Fitting a minibinder to a phage tail assembly protein

How does a small protein grip a surface where greasy side chains sit among charged ones? That is the problem posed by this site on a phage tail assembly protein from Enterocloster. Nonpolar groups gain from being hidden from water, while charged groups resist burial unless they find a partner.

Target sequence: MGDKTQNETKKESSEAKKDWKIITLKKPVEYQGMEVKEIDLGKLEDLTAQDMNNAYDTYYALGGNRQIMQESTLLFAQIMAAQVTGYQIEVFERMGAKDAMCLKNRVYRFFFLEE

Starting minibinder, 71 residues: GREEKLATMDRFADKVLSRIRAFVRENGLTEETQALIRETKAGATKIVAEYLEEQGDDGSDIVSRFEKRLQ

In silico complex, binder last:
């Protein structure tokens, strides 16, 4: 009997929020002999203001378009993912389109939809 | 819960409007900035819809409320 208690419900909700920071790629990416199957965005929690300032500079250096909310763009999400995973940005550039859209949405969720 | 999602969407709408107001203050209300504002509002609404869909919610009323708040 696997009925959940209130404590388990609270734990599942917390785990579901953390699970959304882990992206299982529909199309794994091979890069420099590495097969990347999963993107763990958990270290977004560790970003500093300096990291954010550097990300904005990098966004424009890589040709990012003028935007009201740069954090909503795929390019910004790729920069953030590279920063927090340690993978080179080329991993995120080679993602399948649906995986890339998922990445964009999860990074945007972190900055604007979660406290 | 539904109340929590509504509060989250309200906060997000307020953040979007705050960014738009700051952008207009710095750049003026030109045809280009008006187009970018429309795109930003539509993009934000799409993000809300996708977020609620991932949660397994039928959130069409929440999306509509969010859109109205951006008006």
């Amino acid at each position: 009997m696997g009925d959940k208690t209130q404590n388990e419900t609270k734990k599942e909700s917390s785990e579901a929020k953390k699970d959304w920071k882990i992206i299982t790629l529909k199309k794994p990416v091979e890069y420099q002999g590495m097969e990347v199957k999963e993107i763990d965005l958990g270290k977004l929690e560790d970003l500093t203001a300096q990291d954010m300032n550097n990300a904005y500079d990098t966004y424009y250096a890589l040709g990012g378009n003028r935007q009201i909310m740069q954090e909503s763009t795929l390019l910004f999400a790729q920069i953030m993912a590279a920063q927090v995973t340690g993978y080179q940005i080329e991993v995120f550039e080679r993602m399948g389109a649906k995986d890339a859209m998922c990445l964009k949405n999860r990074v945007y969720r972190f900055f604007f939809l979660e406290e | 819960g539904r109340e929590e999602k509504l509060a989250t969407m309200d906060r997000f709408a307020d953040k979007v409007l705050s960014r738009i107001r700051a952008f207009v203050r710095e750049n003026g209300l030109t045809e280009e900035t008006q187009a970018l504002i429309r795109e930003t509002k539509a993009g934000a609404t799409k993000i809300v819809a996708e977020y609620l869909e991932e949660q397994g919610d039928d959130g069409s009323d929440i999306v509509s409320r969010f859109e109205k708040r951006l008006q």

Every structure here is computed, and every gain, loss or unchanged result is an estimate rather than a measurement.

The binder starts with two helices against the target. Its Ile20, Phe23, Leu36 and Thr40 gather around Ile68 in a target loop, while its Phe12, Ile47 and Tyr51 meet a helical stretch of the target bearing Tyr108, Arg109, Phe112 and Leu113. Each design below swaps binder residues in the best design so far and is compared with it. Swaps carry forward only where stated.

What happens with E50M, in the binder's second helix?

Result: The design ranks about the same. Glu50 hydrogen-bonds to target Asn105, and methionine simply rests against that residue. Either the bond is worth little or the new packing makes up for it.

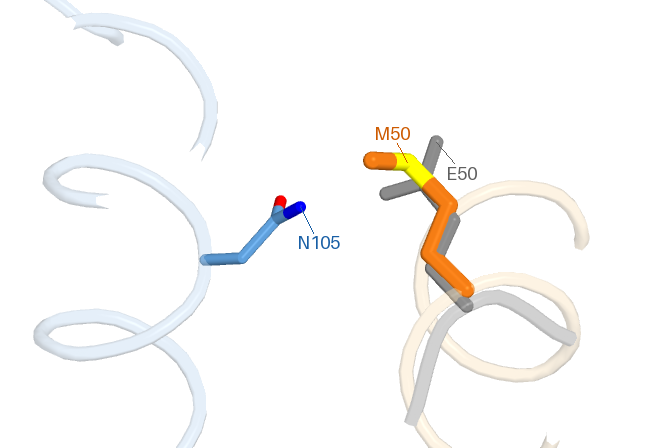
E50M beside target Asn105, with the old side chain in gray, the new one in orange and the target in blue. Only one of the repeated predictions is pictured each time, with dashes for its possible hydrogen bonds; some don't hold up in repeat predictions, and the text doesn't count them.

How does N27Y+T45I, with a swap in each helix, fare?

Result: It is predicted to bind more tightly and becomes the best design so far, so both swaps carry forward. Asn27 hydrogen-bonds to target Arg66, whereas Tyr27 lies against it, and a broad ring can suit arginine's flat charged group. Position 45 has no lasting target contact before or after. Elsewhere, binder Lys15, Ile47 and Glu54 gain contacts along the target's helical stretch, while Val16 and Thr40 lose touch with target Met69. This design alone cannot divide the credit.

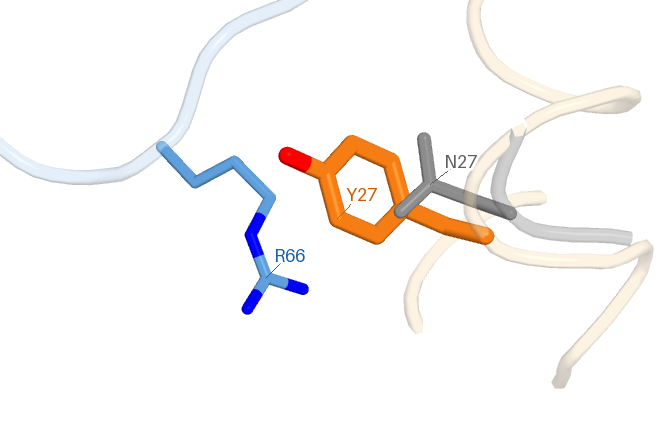
N27Y beside target Arg66.

What does Y27N do, restoring asparagine while Ile45 stays?

Result: The design ranks far worse. The hydrogen bond to target Arg66 returns, as do the contacts with target Met69, but the ring's packing is gone. This isolates Tyr27 as valuable and suggests that covering Arg66 is worth more than a hydrogen bond to it.

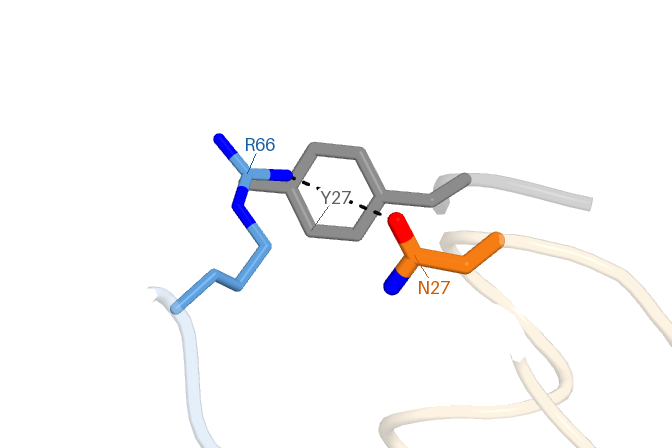
Y27N beside target Arg66.

What is the effect of Y51E, in the second helix?

Result: The binder is predicted to bind more weakly. Tyr51 lies against target Arg109 and Leu113. Glutamate still touches Leu113 and forms a salt bridge with Arg109, but other binder residues lose contacts with target Asn105, Tyr108 and Phe112. The charge pair seems a poor replacement for the ring.

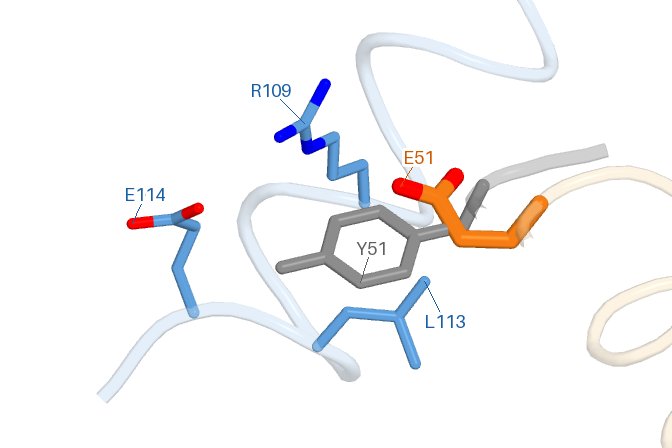
Y51E with target Arg109, Leu113 and Glu114.

How does I20Y+Y27D, both in the first helix, compare?

Result: It ranks far worse. Tyr20 touches target Ile68, as isoleucine does, and Asp27 trades ring packing for a salt bridge with target Arg66. Binder Thr40 also shifts from target Ile68 to Met69. Losing Tyr27 is a plausible cause, given Y27N, though the bulkier residue at 20 may contribute.

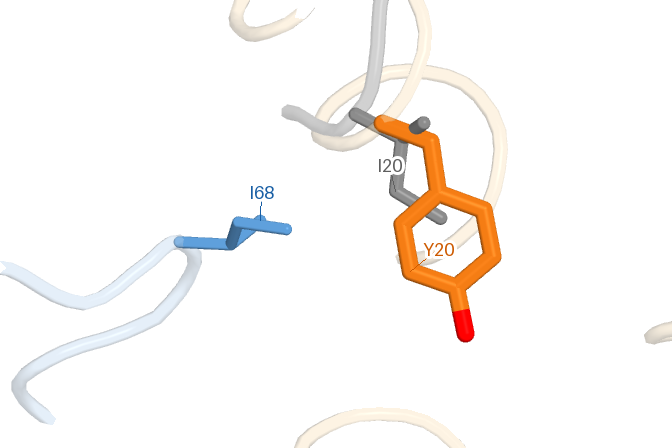
I20Y beside target Ile68.

What follows from T40W, in the second helix?

Result: This design ranks far worse. The small Thr40 sits against target Ile68, and with tryptophan there the binder cannot be placed reliably on the target. The large ring may crowd the loop, but there are no dependable new contacts to confirm that.

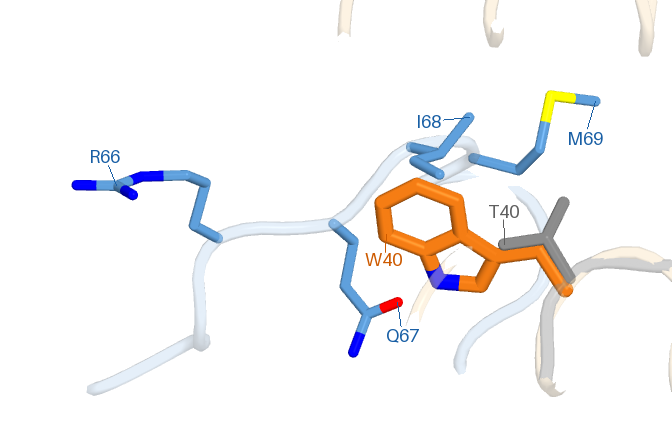
T40W laid onto the earlier design's pose, with target Arg66, Gln67, Ile68 and Met69.

What about M9F, early in the first helix?

Result: Predicted binding is essentially unchanged. Met9 only grazes target Leu113, while phenylalanine settles against it, and binder Leu36 picks up target Gln67. Added contact does not always bring a better rank.

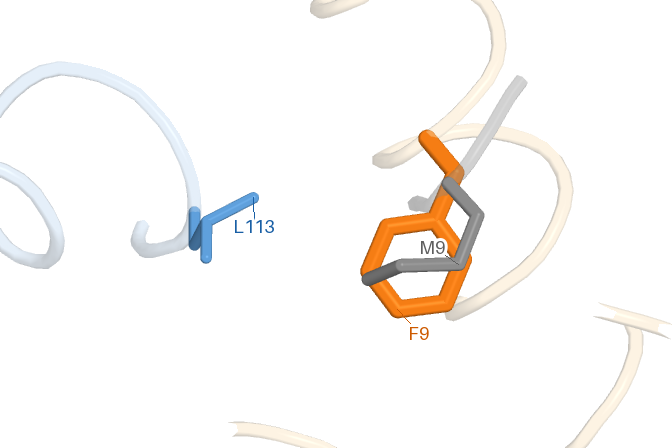
M9F beside target Leu113.

How does I47L, in the second helix, turn out?

Result: It ranks better, and Leu47 carries forward in the new best design so far. Ile47 touches target Asn105 and Tyr108. Leucine keeps both and also reaches target Arg109 and Leu113. The two side chains have the same atoms, so the gain probably comes from shape: leucine branches farther from the backbone and appears to fill this space more fully.

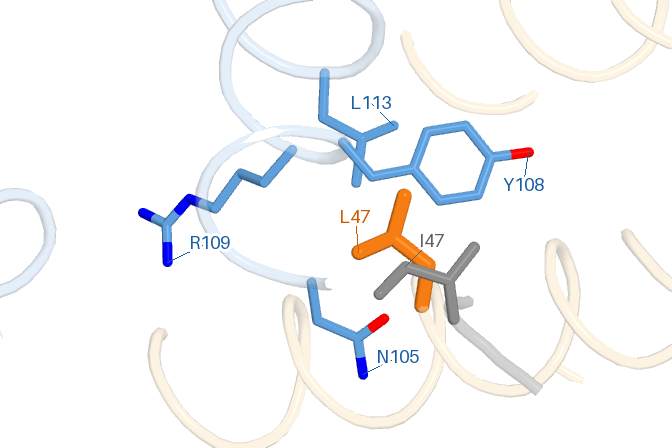
I47L with target Asn105, Tyr108, Arg109 and Leu113.

What do the neighbouring swaps E50D+Y51F do?

Result: The rank stays about level. The shorter Asp50 loses the hydrogen bond and only brushes target Asn105, while Phe51 keeps tyrosine's contacts with target Arg109 and Leu113. Neither that bond nor the tyrosine hydroxyl appears essential.

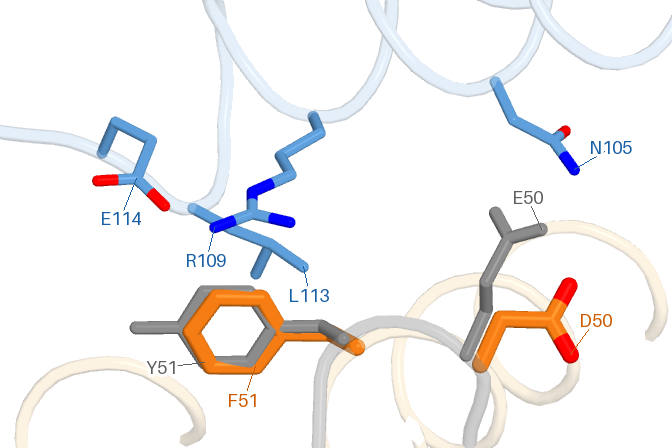
E50D+Y51F with target Asn105, Arg109, Leu113 and Glu114.

How does T40W fare with Leu47 in place?

Result: Again it ranks far worse. Thr40's contact with target Ile68 gives way to a complex too uncertain to interpret. The repeat is consistent with limited room beside the loop.

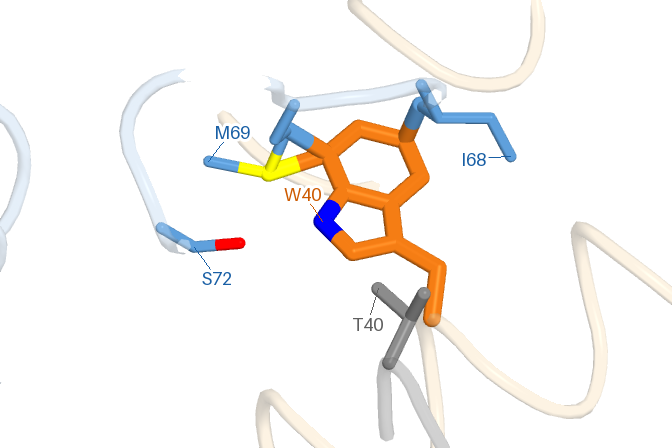
T40W with target Ile68, Met69 and Ser72.

What happens when K15Q removes a charge from the first helix?

Result: The design is predicted to bind about as tightly as before. Glutamine leans on target Phe112 just as lysine does, so this contact probably relies on the side chain's carbon stem more than its charge.

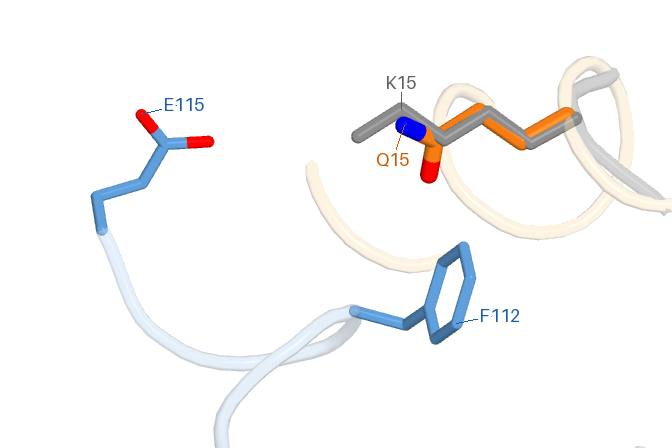
K15Q with target Phe112 and Glu115.

And what of K15Q+L36Q, which also changes the second helix?

Result: It too ranks about the same. Gln15 stays on target Phe112. Gln36 preserves leucine's contact with target Ile68, hydrogen-bonds to that residue's backbone and touches target Gln67. The new bond may only repay the cost of taking a polar group out of water.

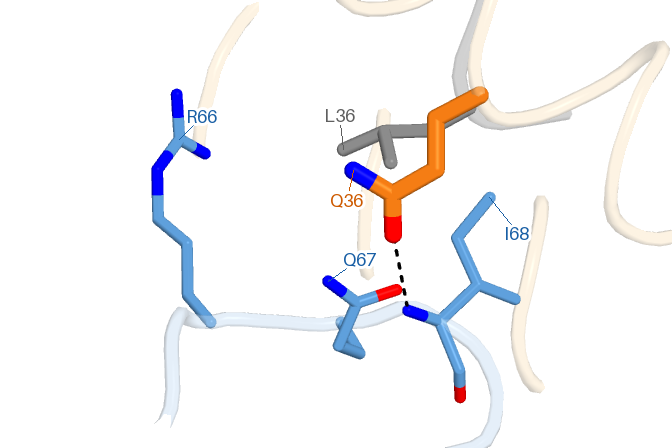
L36Q with target Arg66, Gln67 and Ile68.

How does E32D+E50Y, both in the second helix, compare?

Result: There is no clear change in rank. Shortening Glu32 to aspartate loses the salt bridge with target Arg66. Tyr50 replaces the hydrogen bond to target Asn105 with packing and bonds to target Arg106 instead. The two effects may each be small, or they may cancel.

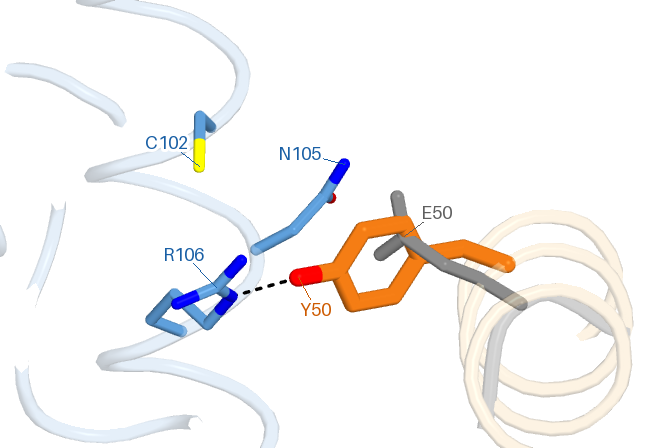
E50Y with target Cys102, Asn105 and Arg106.

What comes of E50R+Y51F, which reverses a charge?

Result: Predicted binding holds about steady. Arg50 gives up the bond to target Asn105 and finds no lasting partner, while Phe51 again covers target Arg109 and Leu113. Position 50 appears to accept very different chemistry.

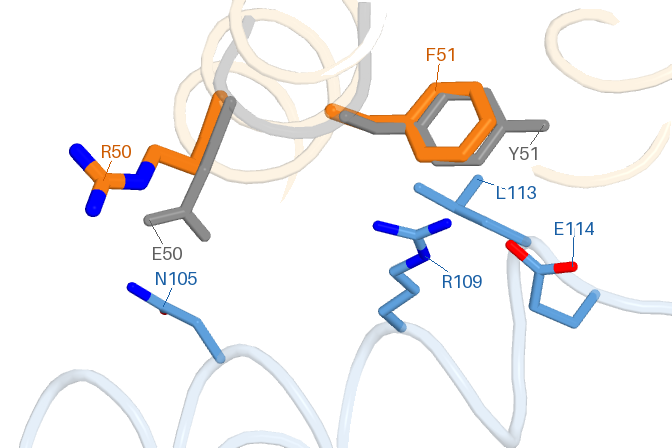
E50R+Y51F with target Asn105, Arg109, Leu113 and Glu114.

What is the effect of I20A+E32I, one swap in each helix?

Result: The design is predicted to bind more weakly. Ala20 scarcely reaches target Ile68, which Ile20 presses against. Ile32 loses the salt bridge to target Arg66, although binder Glu26 forms one instead. Since an earlier design tolerates losing the Glu32 bridge, thinner packing at 20 is the likelier cause, but neither swap is tested alone.

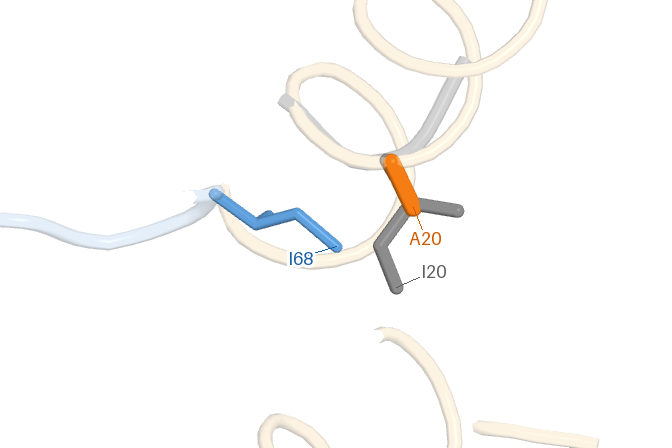
I20A beside target Ile68.

How does the binder respond to F12L+R19E, in the first helix?

Result: It ranks far worse. Leu12 keeps phenylalanine's contacts with target Tyr108 and Phe112 but misses Leu113. Glu19 still touches target Met69, yet lacks arginine's salt bridge to target Glu71 and its hydrogen bond to the Ile68 backbone. Binder Leu47 also loses target Arg109 and Leu113. Both looser packing and a negative charge near Glu71 could be responsible.

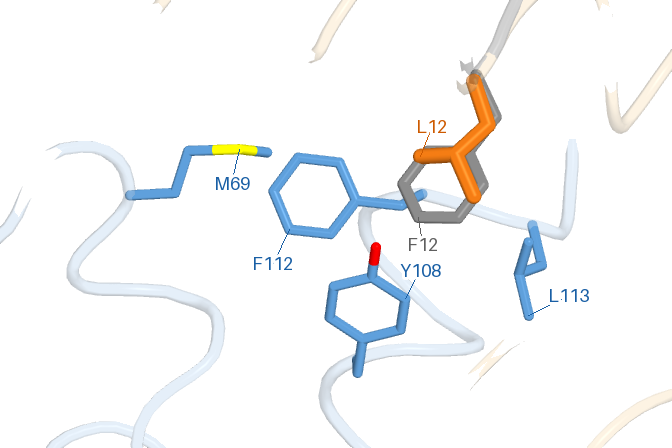
F12L with target Met69, Tyr108, Phe112 and Leu113.

What does Y51M do in the second helix?

Result: The binder is predicted to bind more weakly. Methionine touches target Arg109 and Leu113 just as tyrosine does, so the contacts alone do not explain the drop. With glutamate also worse and phenylalanine tolerated in paired swaps, a flat aromatic ring seems to be what position 51 needs.

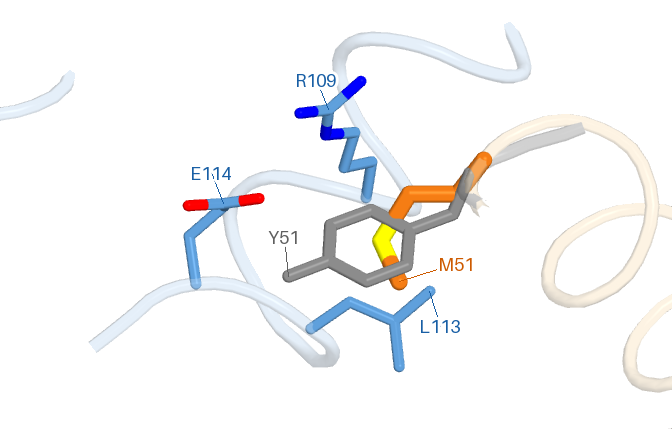
Y51M with target Arg109, Leu113 and Glu114.

How does Y27N+L47V, with a swap in each helix, turn out?

Result: It ranks worse. Asn27 makes only glancing contact with target Arg66, where tyrosine packs against it. Val47 retains leucine's contacts with target Asn105, Tyr108, Arg109 and Leu113. The loss fits the earlier Y27N result, and valine's own effect cannot be separated.

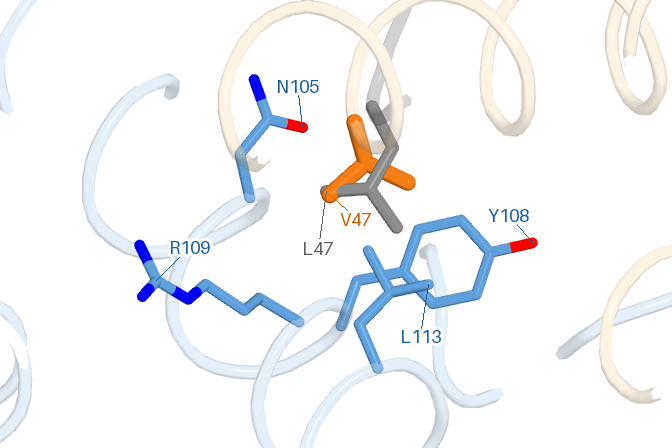
L47V with target Asn105, Tyr108, Arg109 and Leu113.

The best design overall is N27Y+T45I+I47L. It ranks far better than the start, and its interface is predicted with confidence.

Final sequence: GREEKLATMDRFADKVLSRIRAFVREYGLTEETQALIRETKAGAIKLVAEYLEEQGDDGSDIVSRFEKRLQ

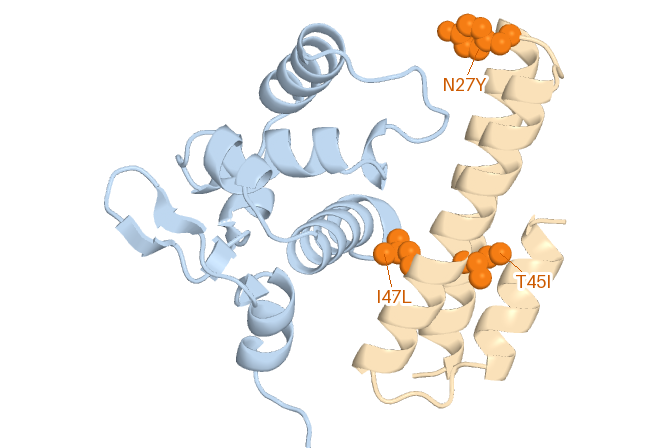
The whole final complex, with the target in pale blue, the binder in pale orange and the side chains changed by N27Y+T45I+I47L as orange spheres.

At the target's loop, the predictions favor a tyrosine at binder position 27 lying against target Arg66, with binder Ile20, Phe23, Leu36 and a small Thr40 around target Ile68. Along the target's helical stretch, they favor leucine at binder position 47 and an aromatic ring at 51, both reaching target Arg109 and Leu113. Binder Phe12 and Arg19 are worth keeping, though they are tested only together. Positions 9, 15, 36 and 50 tolerate the swaps tried, and Ile45 has no demonstrated role.

The predictions argue against tryptophan at 40, against giving up the rings at 27 and 51 and, less certainly, against shrinking Ile20. Beside target Arg66 and Arg109, they favor well-fitted packing over trading a ring for a hydrogen bond or salt bridge.